# Substitutions in a minibinder against a Dps-family protein

The starting design is a 66-residue minibinder that lays two helices against a largely helical site on its target, a DNA-binding ferritin-like protein (Dps family) from Bacilli.

Target: MENKRSLLDCMLGLEEKKVWKAMEARAKELPESYYEDYKALQKYLWISGTGEWEQSKLIFNGLLDLLEELAAEGRQLTDVTGPDVAAFCDELAENKDWRDKYRQKLNKSVKLEEI

Starting design: NNMTKKERSILWKLLFRILQALMKLMASIRRNGIDSEEIIESVADSMMSVTELMAAINKADDEEDQ

In silico complex, binder last:
Amino acid sequence: MENKRSLLDCMLGLEEKKVWKAMEARAKELPESYYEDYKALQKYLWISGTGEWEQSKLIFNGLLDLLEELAAEGRQLTDVTGPDVAAFCDELAENKDWRDKYRQKLNKSVKLEEI
Amino acid sequence: NNMTKKERSILWKLLFRILQALMKLMASIRRNGIDSEEIIESVADSMMSVTELMAAINKADDEEDQ
């Protein structure tokens, strides 16, 4: 049984808790409809994501940046994304290599996911 | 209170490990071609519930620290 955690494990736990807390605070400060949008998009990103926390962290912060700007301007999310909000989320997370670009094009025309 | 700050920190870290395991599970579900809406929604709902617990712990810590 591990009685002690490494200093690195302890520090990493504190860092991730702090990062998550900051994102929660930003989300909770959004007006209710924007907060609801954030939670819906977060659920989609859990479903569609790569399973990598570091990428998820970047995407969630980018989404919060957008929603905060929209709230400040009194604009709705669909004013920016159009009717296909999921496609917008995919592009928010897009890596810029040529393979990711062709995977998106194929998924929109045939199916959403390839291995 | 019922839990100390140290106990809440341990719980938060365990919840975060569970969240990461669910992320890997979701990726495995999609990689293996599992296309059950019920299964996928259940896992996603579980992930959302874990994030709500993580938020509740951080809120409790903030109230104690202030």

The binder's first helix sets Trp12, Phe16, Leu19, Met23 and Met26 against a surface that includes target Trp20, Trp46, Ile47 and Trp53. Its second helix adds nonpolar contacts and forms salt bridges with target Lys17, Lys21, Lys39 and Lys43.

All structures and outcomes here are computed, and experiments might disagree. Each mutant is made from and compared with the incumbent, the best design so far. Residues belong to the binder unless labelled as the target's.

## Mutant 1: Phe16Met, Leu19Trp, Met26Leu, Ala55Lys

Phe16 touches target Glu16 and Trp53, Leu19 target Trp46, Met26 target Ile47, and Ala55 target Glu24. How does reshaping all four play out?

Prediction: The mutant ranks far lower. Lys55 hydrogen-bonds to target Tyr35 and Trp19 reaches target Trp53, but Met23 loses target Trp46 and Met48 loses target Lys43. The bulky indole may displace its neighbours.

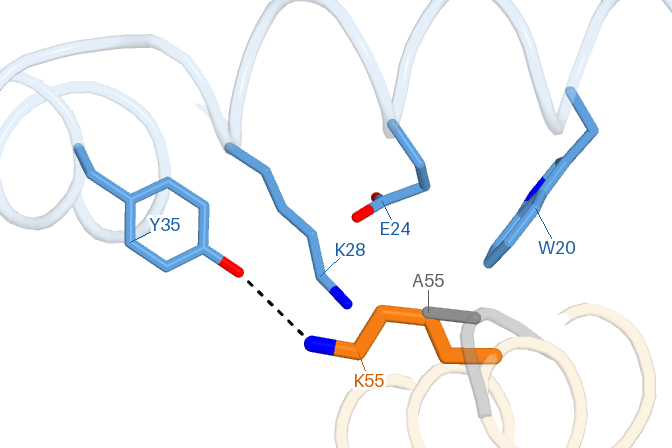
Ala55Lys near target Trp20, Glu24 and Tyr35, with the old side chain gray, the new one orange and target residues blue. Dashes in these pictures mark polar contacts in a single prediction; only those that persist from model to model count as bonds in the text.

## Mutant 2: Lys13Phe, Asp61Glu

Lys13 lies against target Gly13, and Asp61 pairs with target Lys17. What do a ring and a longer acid bring?

Prediction: This pair ranks better and becomes the incumbent. Both contacts persist, although Asn58 loses its hydrogen bond to target Lys17 and Ala55 leaves target Glu24. Phenylalanine may cover the exposed backbone at the glycine better, but neither substitution is tested alone.

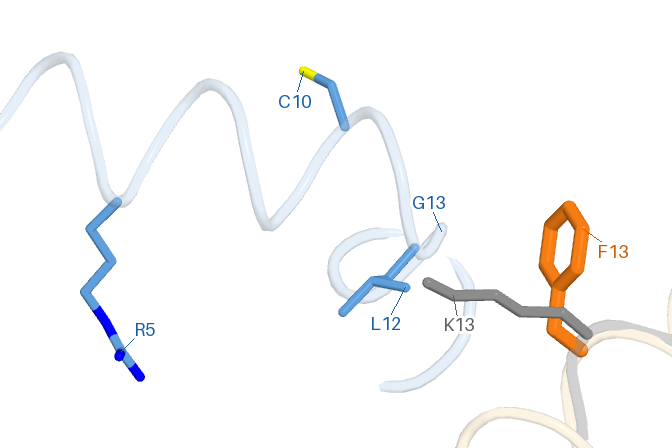
Lys13Phe beside target Cys10, Leu12 and Gly13.

## Mutant 3: Lys24Glu, Met47Lys, Glu61Asp, Asp62His

Lys24 grazes target Gly51, Met47 rests on target Trp46, and Glu61 and Asp62 pair with target Lys17 and Lys21. What follows from redistributing charge?

Prediction: Predicted binding is sharply reduced, and the binder cannot be placed reliably. Burying a charge against target Trp46 and removing the acid at 62 are plausible costs.

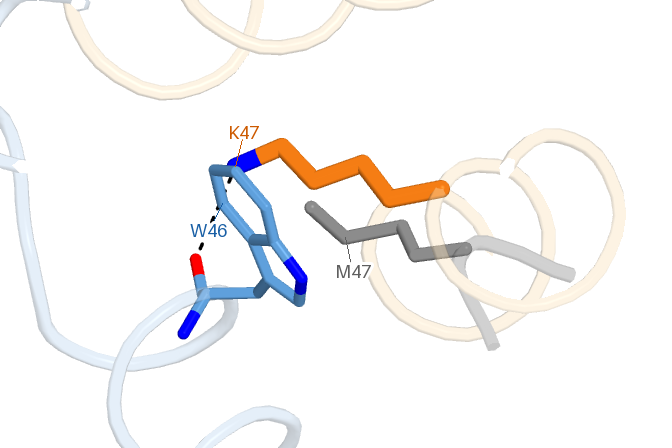
Met47Lys next to target Trp46.

## Mutant 4: Thr51Gln, Glu61Asp, Asp62Glu

Thr51 sits against target Trp20, while the two acids pair with target Lys17 and Lys21. How much does side-chain length matter here?

Prediction: These substitutions are expected to hurt badly. Gln51 adds hydrogen bonds to target Gln42 and Trp46, yet both acids lose their partners. Its extra reach may shift the end of the second helix.

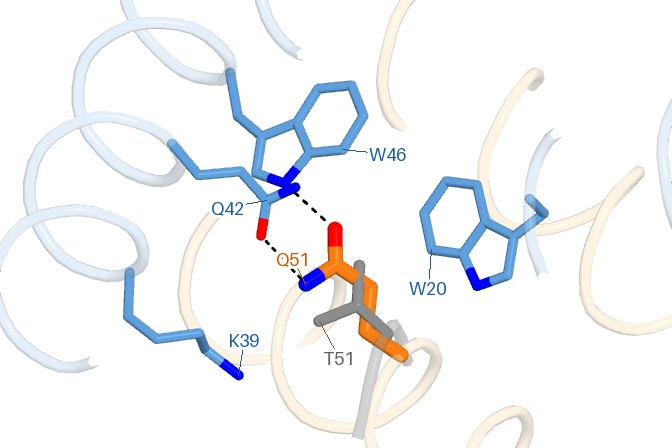
Thr51Gln among target Trp20, Lys39, Gln42 and Trp46.

## Mutant 5: Gln20Glu, Met23Lys, Glu37Pro, Glu61Asp

Gln20 brushes target Trp53, Met23 touches target Trp46 and Gly51 through Trp53, Glu37 has no lasting partner, and Glu61 pairs with target Lys17. Where does this set rank?

Prediction: It ranks higher and is the new incumbent. Lys23 stays against target Trp46 and hydrogen-bonds to target Ser56 and the backbone of target Gly51. Its hydrocarbon stem and polar tip seem suited to this mixed site, though credit is shared. Glu20 and Pro37 make no lasting contact. Asp61 keeps the salt bridge, so it alone is unlikely to explain mutants 3 and 4.

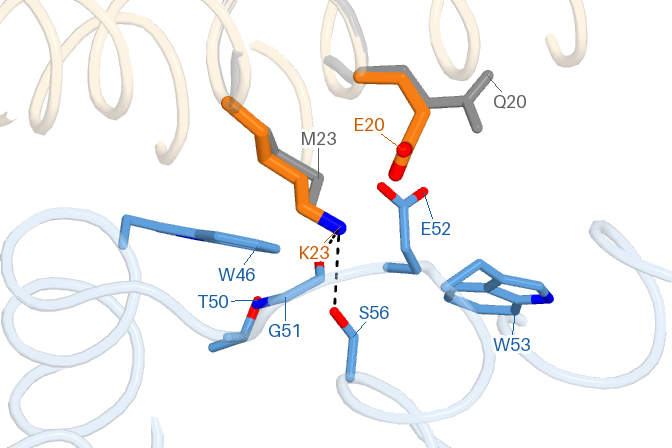
Met23Lys and Gln20Glu near target Trp46, Gly51 and Ser56, with the old binder laid onto the new pose.

## Mutant 6: Ser9Lys, Trp12Asp, Arg31Ile, Thr51Glu

Ser9 skims target Leu14 and Lys17, Trp12 lies across target Glu16, Lys17 and Trp20, Arg31 is free of the target, and Thr51 meets target Trp20. How does the mutant fare?

Prediction: It ranks much worse, with no dependable placement. Losing the large Trp12 surface and putting acids beside target Trp20 are the likeliest causes.

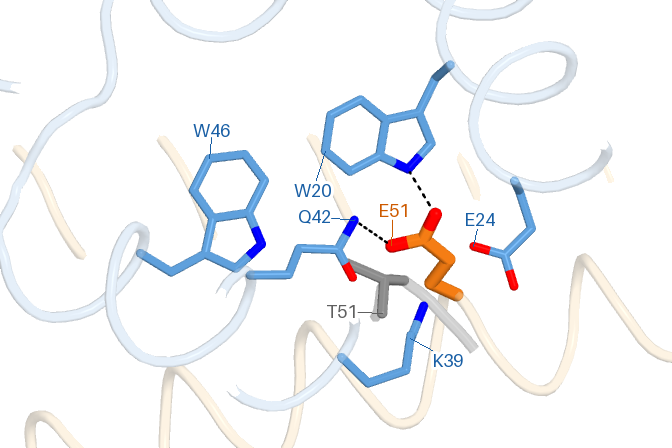
Thr51Glu near target Trp20, Glu24 and Lys39.

## Mutant 7: Ser9Asn, Ala21Ser

Ser9 only just reaches target Leu14 and Lys17, and Ala21 has no target partner. What do two modest polar substitutions do?

Prediction: Predicted binding is essentially unchanged, and the incumbent stays. Asn9 settles against target Leu14 and hydrogen-bonds to target Lys17, while Leu19 loses a contact with target Trp20. Gain and loss may cancel.

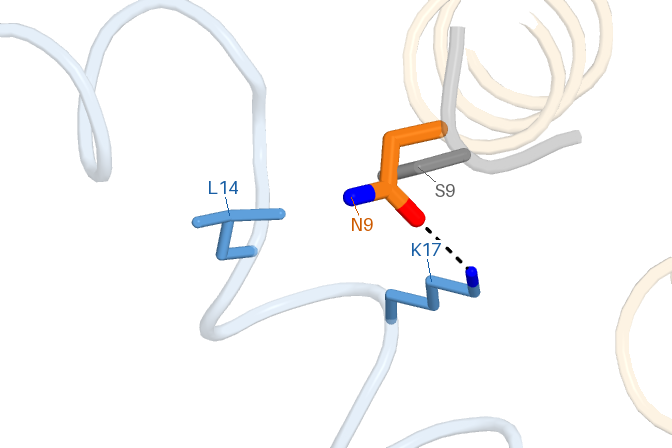
Ser9Asn beside target Leu14 and Lys17.

## Mutant 8: Leu22Gly, Lys23Met, Ile57Val, Asn58His

Leu22 and Ile57 do not engage the target, Lys23 bonds to target Gly51 and Ser56, and Asn58 touches target Lys21. What is the net effect?

Prediction: The mutant ranks lower. His58 gains a hydrogen bond to target Glu24, but Met23 cannot make the lysine's bonds. Glycine at 22 may also loosen the first helix.

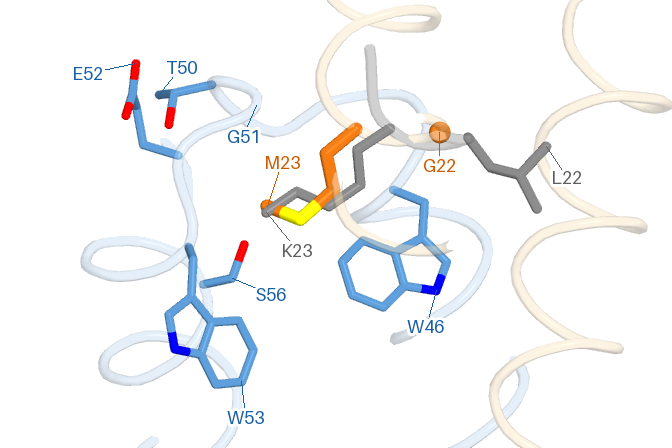
Lys23Met and Leu22Gly near target Trp46, Gly51 and Ser56.

## Mutant 9: Ala44Ile, Met47Gln, Met48Gln

Ala44 nestles against target Lys43 and Ile47. Both methionines touch target Trp46, and Met48 also spans target Lys39, Gln42 and Lys43. What happens with a branched side chain and two amides?

Prediction: The set is predicted to destabilize the complex severely, leaving its arrangement uncertain. Isoleucine may crowd a tight spot, while the glutamines probably cover target Trp46 poorly.

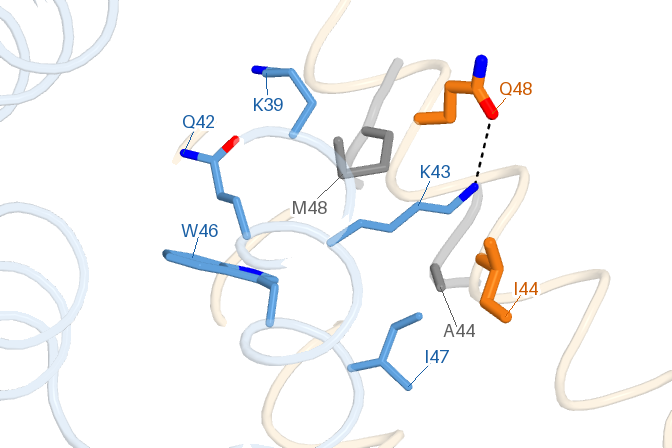
Met48Gln and Ala44Ile facing target Lys43, Trp46 and Ile47.

## Mutant 10: Met26Glu, Arg30Leu, Ile34Phe, Ile40Leu

Met26 and Ile40 flank target Ile47, Arg30 hydrogen-bonds to its backbone, and Ile34 sits in a loop without a target partner. How does this corner respond?

Prediction: The mutant ranks far worse, and no trustworthy pose emerges. Glu26 would put a charge against a nonpolar side chain, and Leu30 cannot supply arginine's bond.

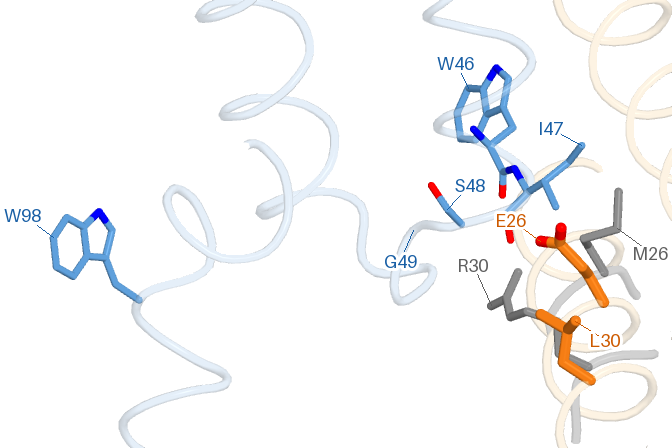
Arg30Leu and Met26Glu near target Trp46, Ile47 and Gly49.

## Mutant 11: Phe16Tyr, Arg17Phe, Arg30Ala, Asp45Glu

Phe16 meets target Glu16 and Trp53, Arg17 has no lasting partner, Arg30 bonds to the backbone of target Ile47, and Asp45 pairs with target Lys43. Which way does the balance tip?

Prediction: Predicted binding is greatly reduced. Tyr16 adds a hydrogen bond to target Trp53 and Glu45 retains the salt bridge, but Ala30 leaves the target. That lost anchor is a suspect, although the contacts hardly explain so large a drop.

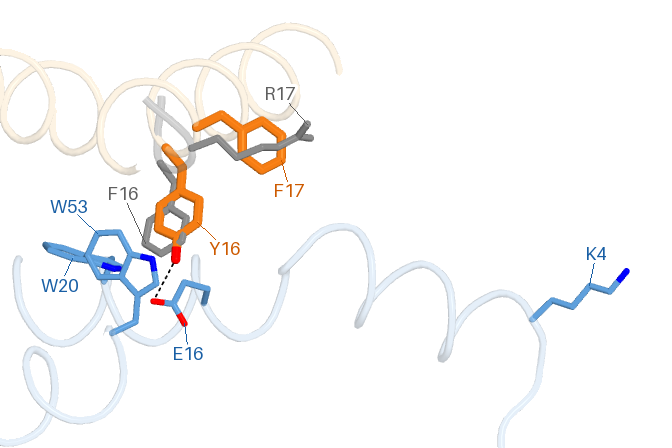
Phe16Tyr and Arg17Phe near target Glu16, Trp20 and Trp53.

## Mutant 12: Asp35Glu, Asp45Ala

Asp35 lies in the loop without a lasting target contact, while Asp45 pairs with target Lys43. What comes of lengthening one acid and removing the other?

Prediction: The pair is expected to hurt considerably. Neither new residue engages the target, Met48 loses target Lys39 and Gln42, and Arg30 loses its backbone bond. The missing salt bridge may have held this region in register.

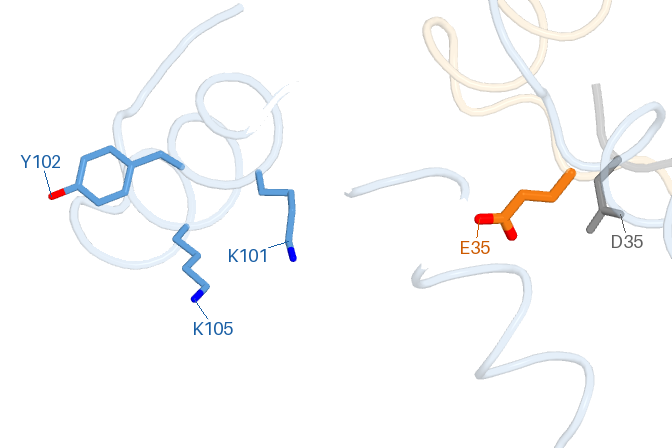
Asp35Glu with target Lys101, Tyr102 and Lys105.

## Mutant 13: Ser9Asn, Glu52Asp, Asn58Ser

Ser9 grazes target Leu14 and Lys17, Glu52 pairs with target Lys39, and Asn58 touches target Lys21. How do three polar exchanges compare?

Prediction: Predicted binding is improved, and this mutant becomes the incumbent. Asn9 repeats its contacts from mutant 7, Asp52 keeps the salt bridge, Ser58 hydrogen-bonds to target Glu24, and Asp61 now also reaches target Lys21. Since Asn9 brought no net gain alongside Ala21Ser, the shorter side chains at 52 and 58 may contribute by seating the second helix better.

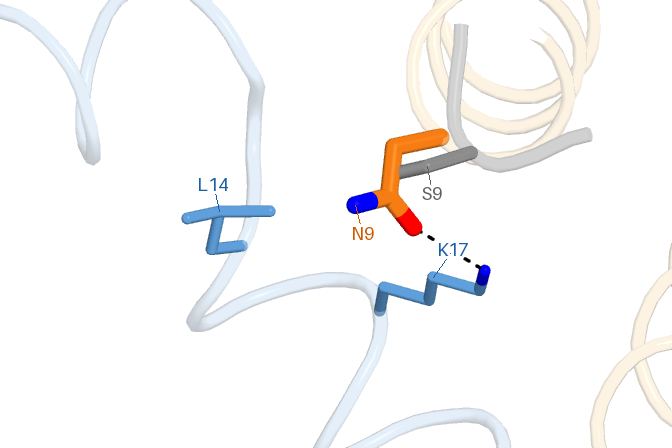
Ser9Asn with target Leu14 and Lys17.

## Mutant 14: Asn9Arg, Phe13Arg, Lys23Met, Met48Glu

Asn9 bonds to target Lys17, Phe13 covers target Met11 through Gly13, Lys23 bonds to target Gly51 and Ser56, and Met48 spans target Lys39, Gln42, Lys43 and Trp46. What is the result?

Prediction: The mutant ranks much lower. Both arginines largely disengage, Met23 lacks the hydrogen bonds, and Glu48 retains only target Lys43. Its new salt bridge apparently cannot offset these losses.

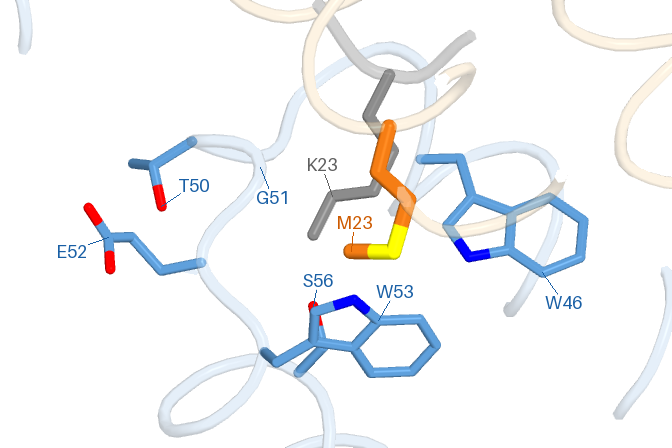
Lys23Met beside target Trp46, Gly51 and Ser56.

## Mutant 15: Phe13Leu, Lys23Tyr, Met54Leu, Asp62Arg

Phe13 covers target Met11 through Gly13, Lys23 bonds to target Gly51 and Ser56, Met54 touches target Trp20, and Asp62 now only skims target Lys21. Where does this combination land?

Prediction: It ranks about level, so the incumbent remains. Tyr23 fits broadly from target Trp46 to Ser56, bonding to the serine and the backbone of target Thr50, and Leu54 keeps target Trp20. Possibly offsetting this, Leu13 covers less, Met48 loses target Trp46, and Arg62 approaches the like charge of target Lys28.

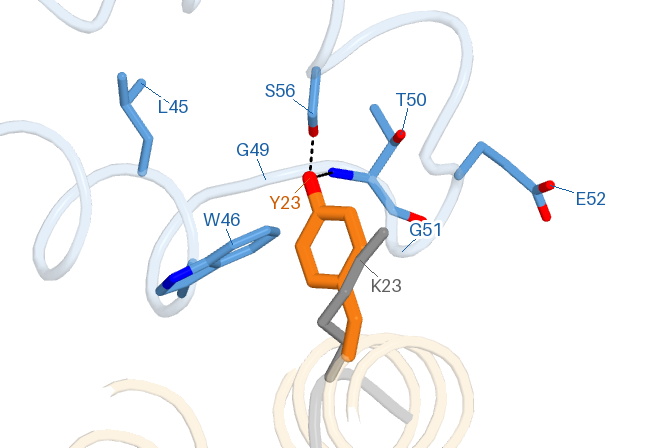
Lys23Tyr among target Trp46, Thr50, Gly51 and Ser56.

## Mutant 16: Asn9Ala, Lys23Ile, Ile40Glu, Thr51Asp

Asn9 and Lys23 make hydrogen bonds to the target, while Ile40 and Thr51 rest on target Ile47 and Trp20. What if the first two become nonpolar and the others acidic?

Prediction: This is predicted to destabilize the complex strongly, and the binder finds no clear position. Removing hydrogen-bonding groups while placing acids against nonpolar surfaces probably compounds the cost.

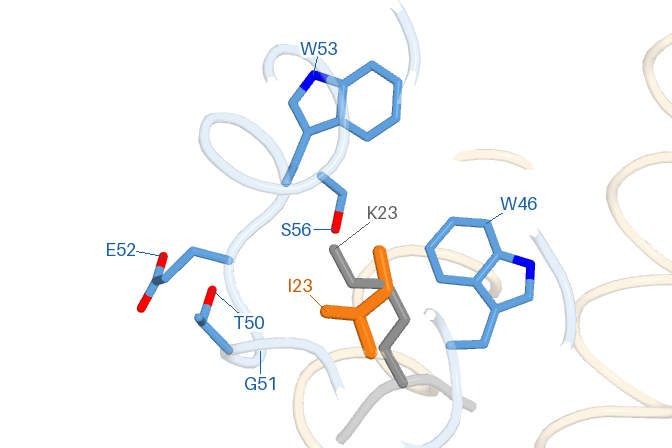
Lys23Ile near target Trp46, Gly51 and Ser56.

## Mutant 17: Asn9Trp, Phe16Glu

Asn9 touches target Leu14 and Lys17, and Phe16 lies against target Glu16 and Trp53. What follows from adding one ring and removing another?

Prediction: The mutant ranks far lower, with its placement unresolved. The binder's new glutamate would lose aromatic packing and face target Glu16, a likely repulsion. Trp9 may add crowding.

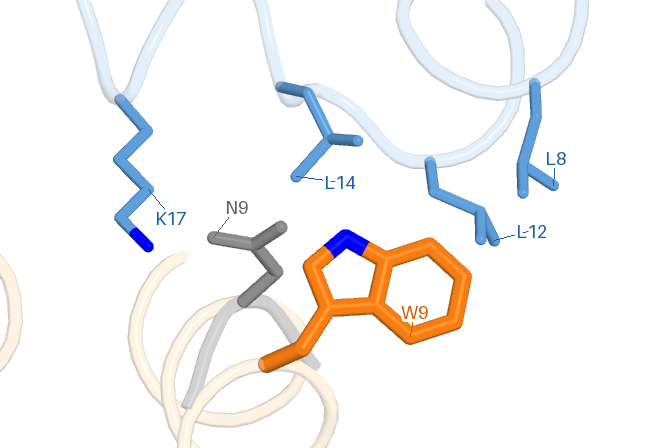
Asn9Trp near target Leu8, Leu12, Leu14 and Lys17.

## The best design

Mutant 13 is the overall best, ranking far above the start with a confidently predicted interface. It carries Ser9Asn, Lys13Phe, Gln20Glu, Met23Lys, Glu37Pro, Glu52Asp and Asn58Ser.

Final design: NNMTKKERNILWFLLFRILEALKKLMASIRRNGIDSPEIIESVADSMMSVTDLMAAISKADDEEDQ

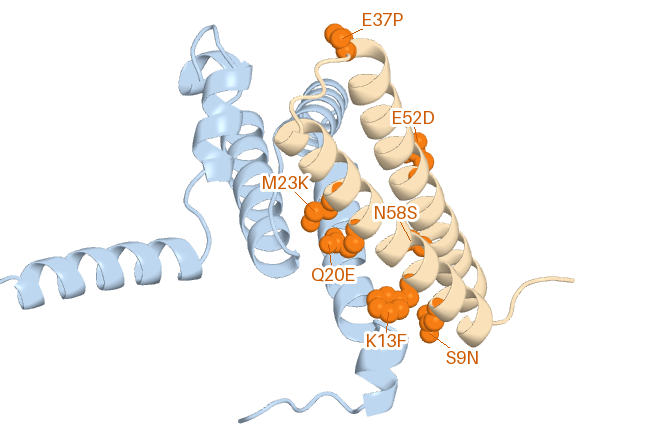
The final complex, with the target pale blue, the binder pale orange and side chains that differ from the start as orange spheres.

## What this target wants

The predictions favor a nonpolar centre with polar anchors, though grouped substitutions leave individual roles inferred. Trp12, Phe16, Thr51 and Met54 cover the region of target Trp20 and Trp53. Leu19, Met47 and Met48 cover target Trp46, while Met26, Ile40 and a small Ala44 surround target Ile47. A hydrophobic residue at 13 suits the patch at target Gly13.

Position 23 appears to favor a long side chain with a hydrogen-bonding tip, such as lysine or tyrosine, and Arg30 anchors the backbone of target Ile47. Acids at 41, 45, 52 and 61 meet the target's lysines, with compact polar residues at 9 and 58 bonding at the edges.

The predictions disfavor acids in the nonpolar centre, charge at 47 and removal of the acid at 45, and possibly extra bulk at 19, 44 or 51. A new hydrogen bond is not expected to help much when established contacts are lost with it.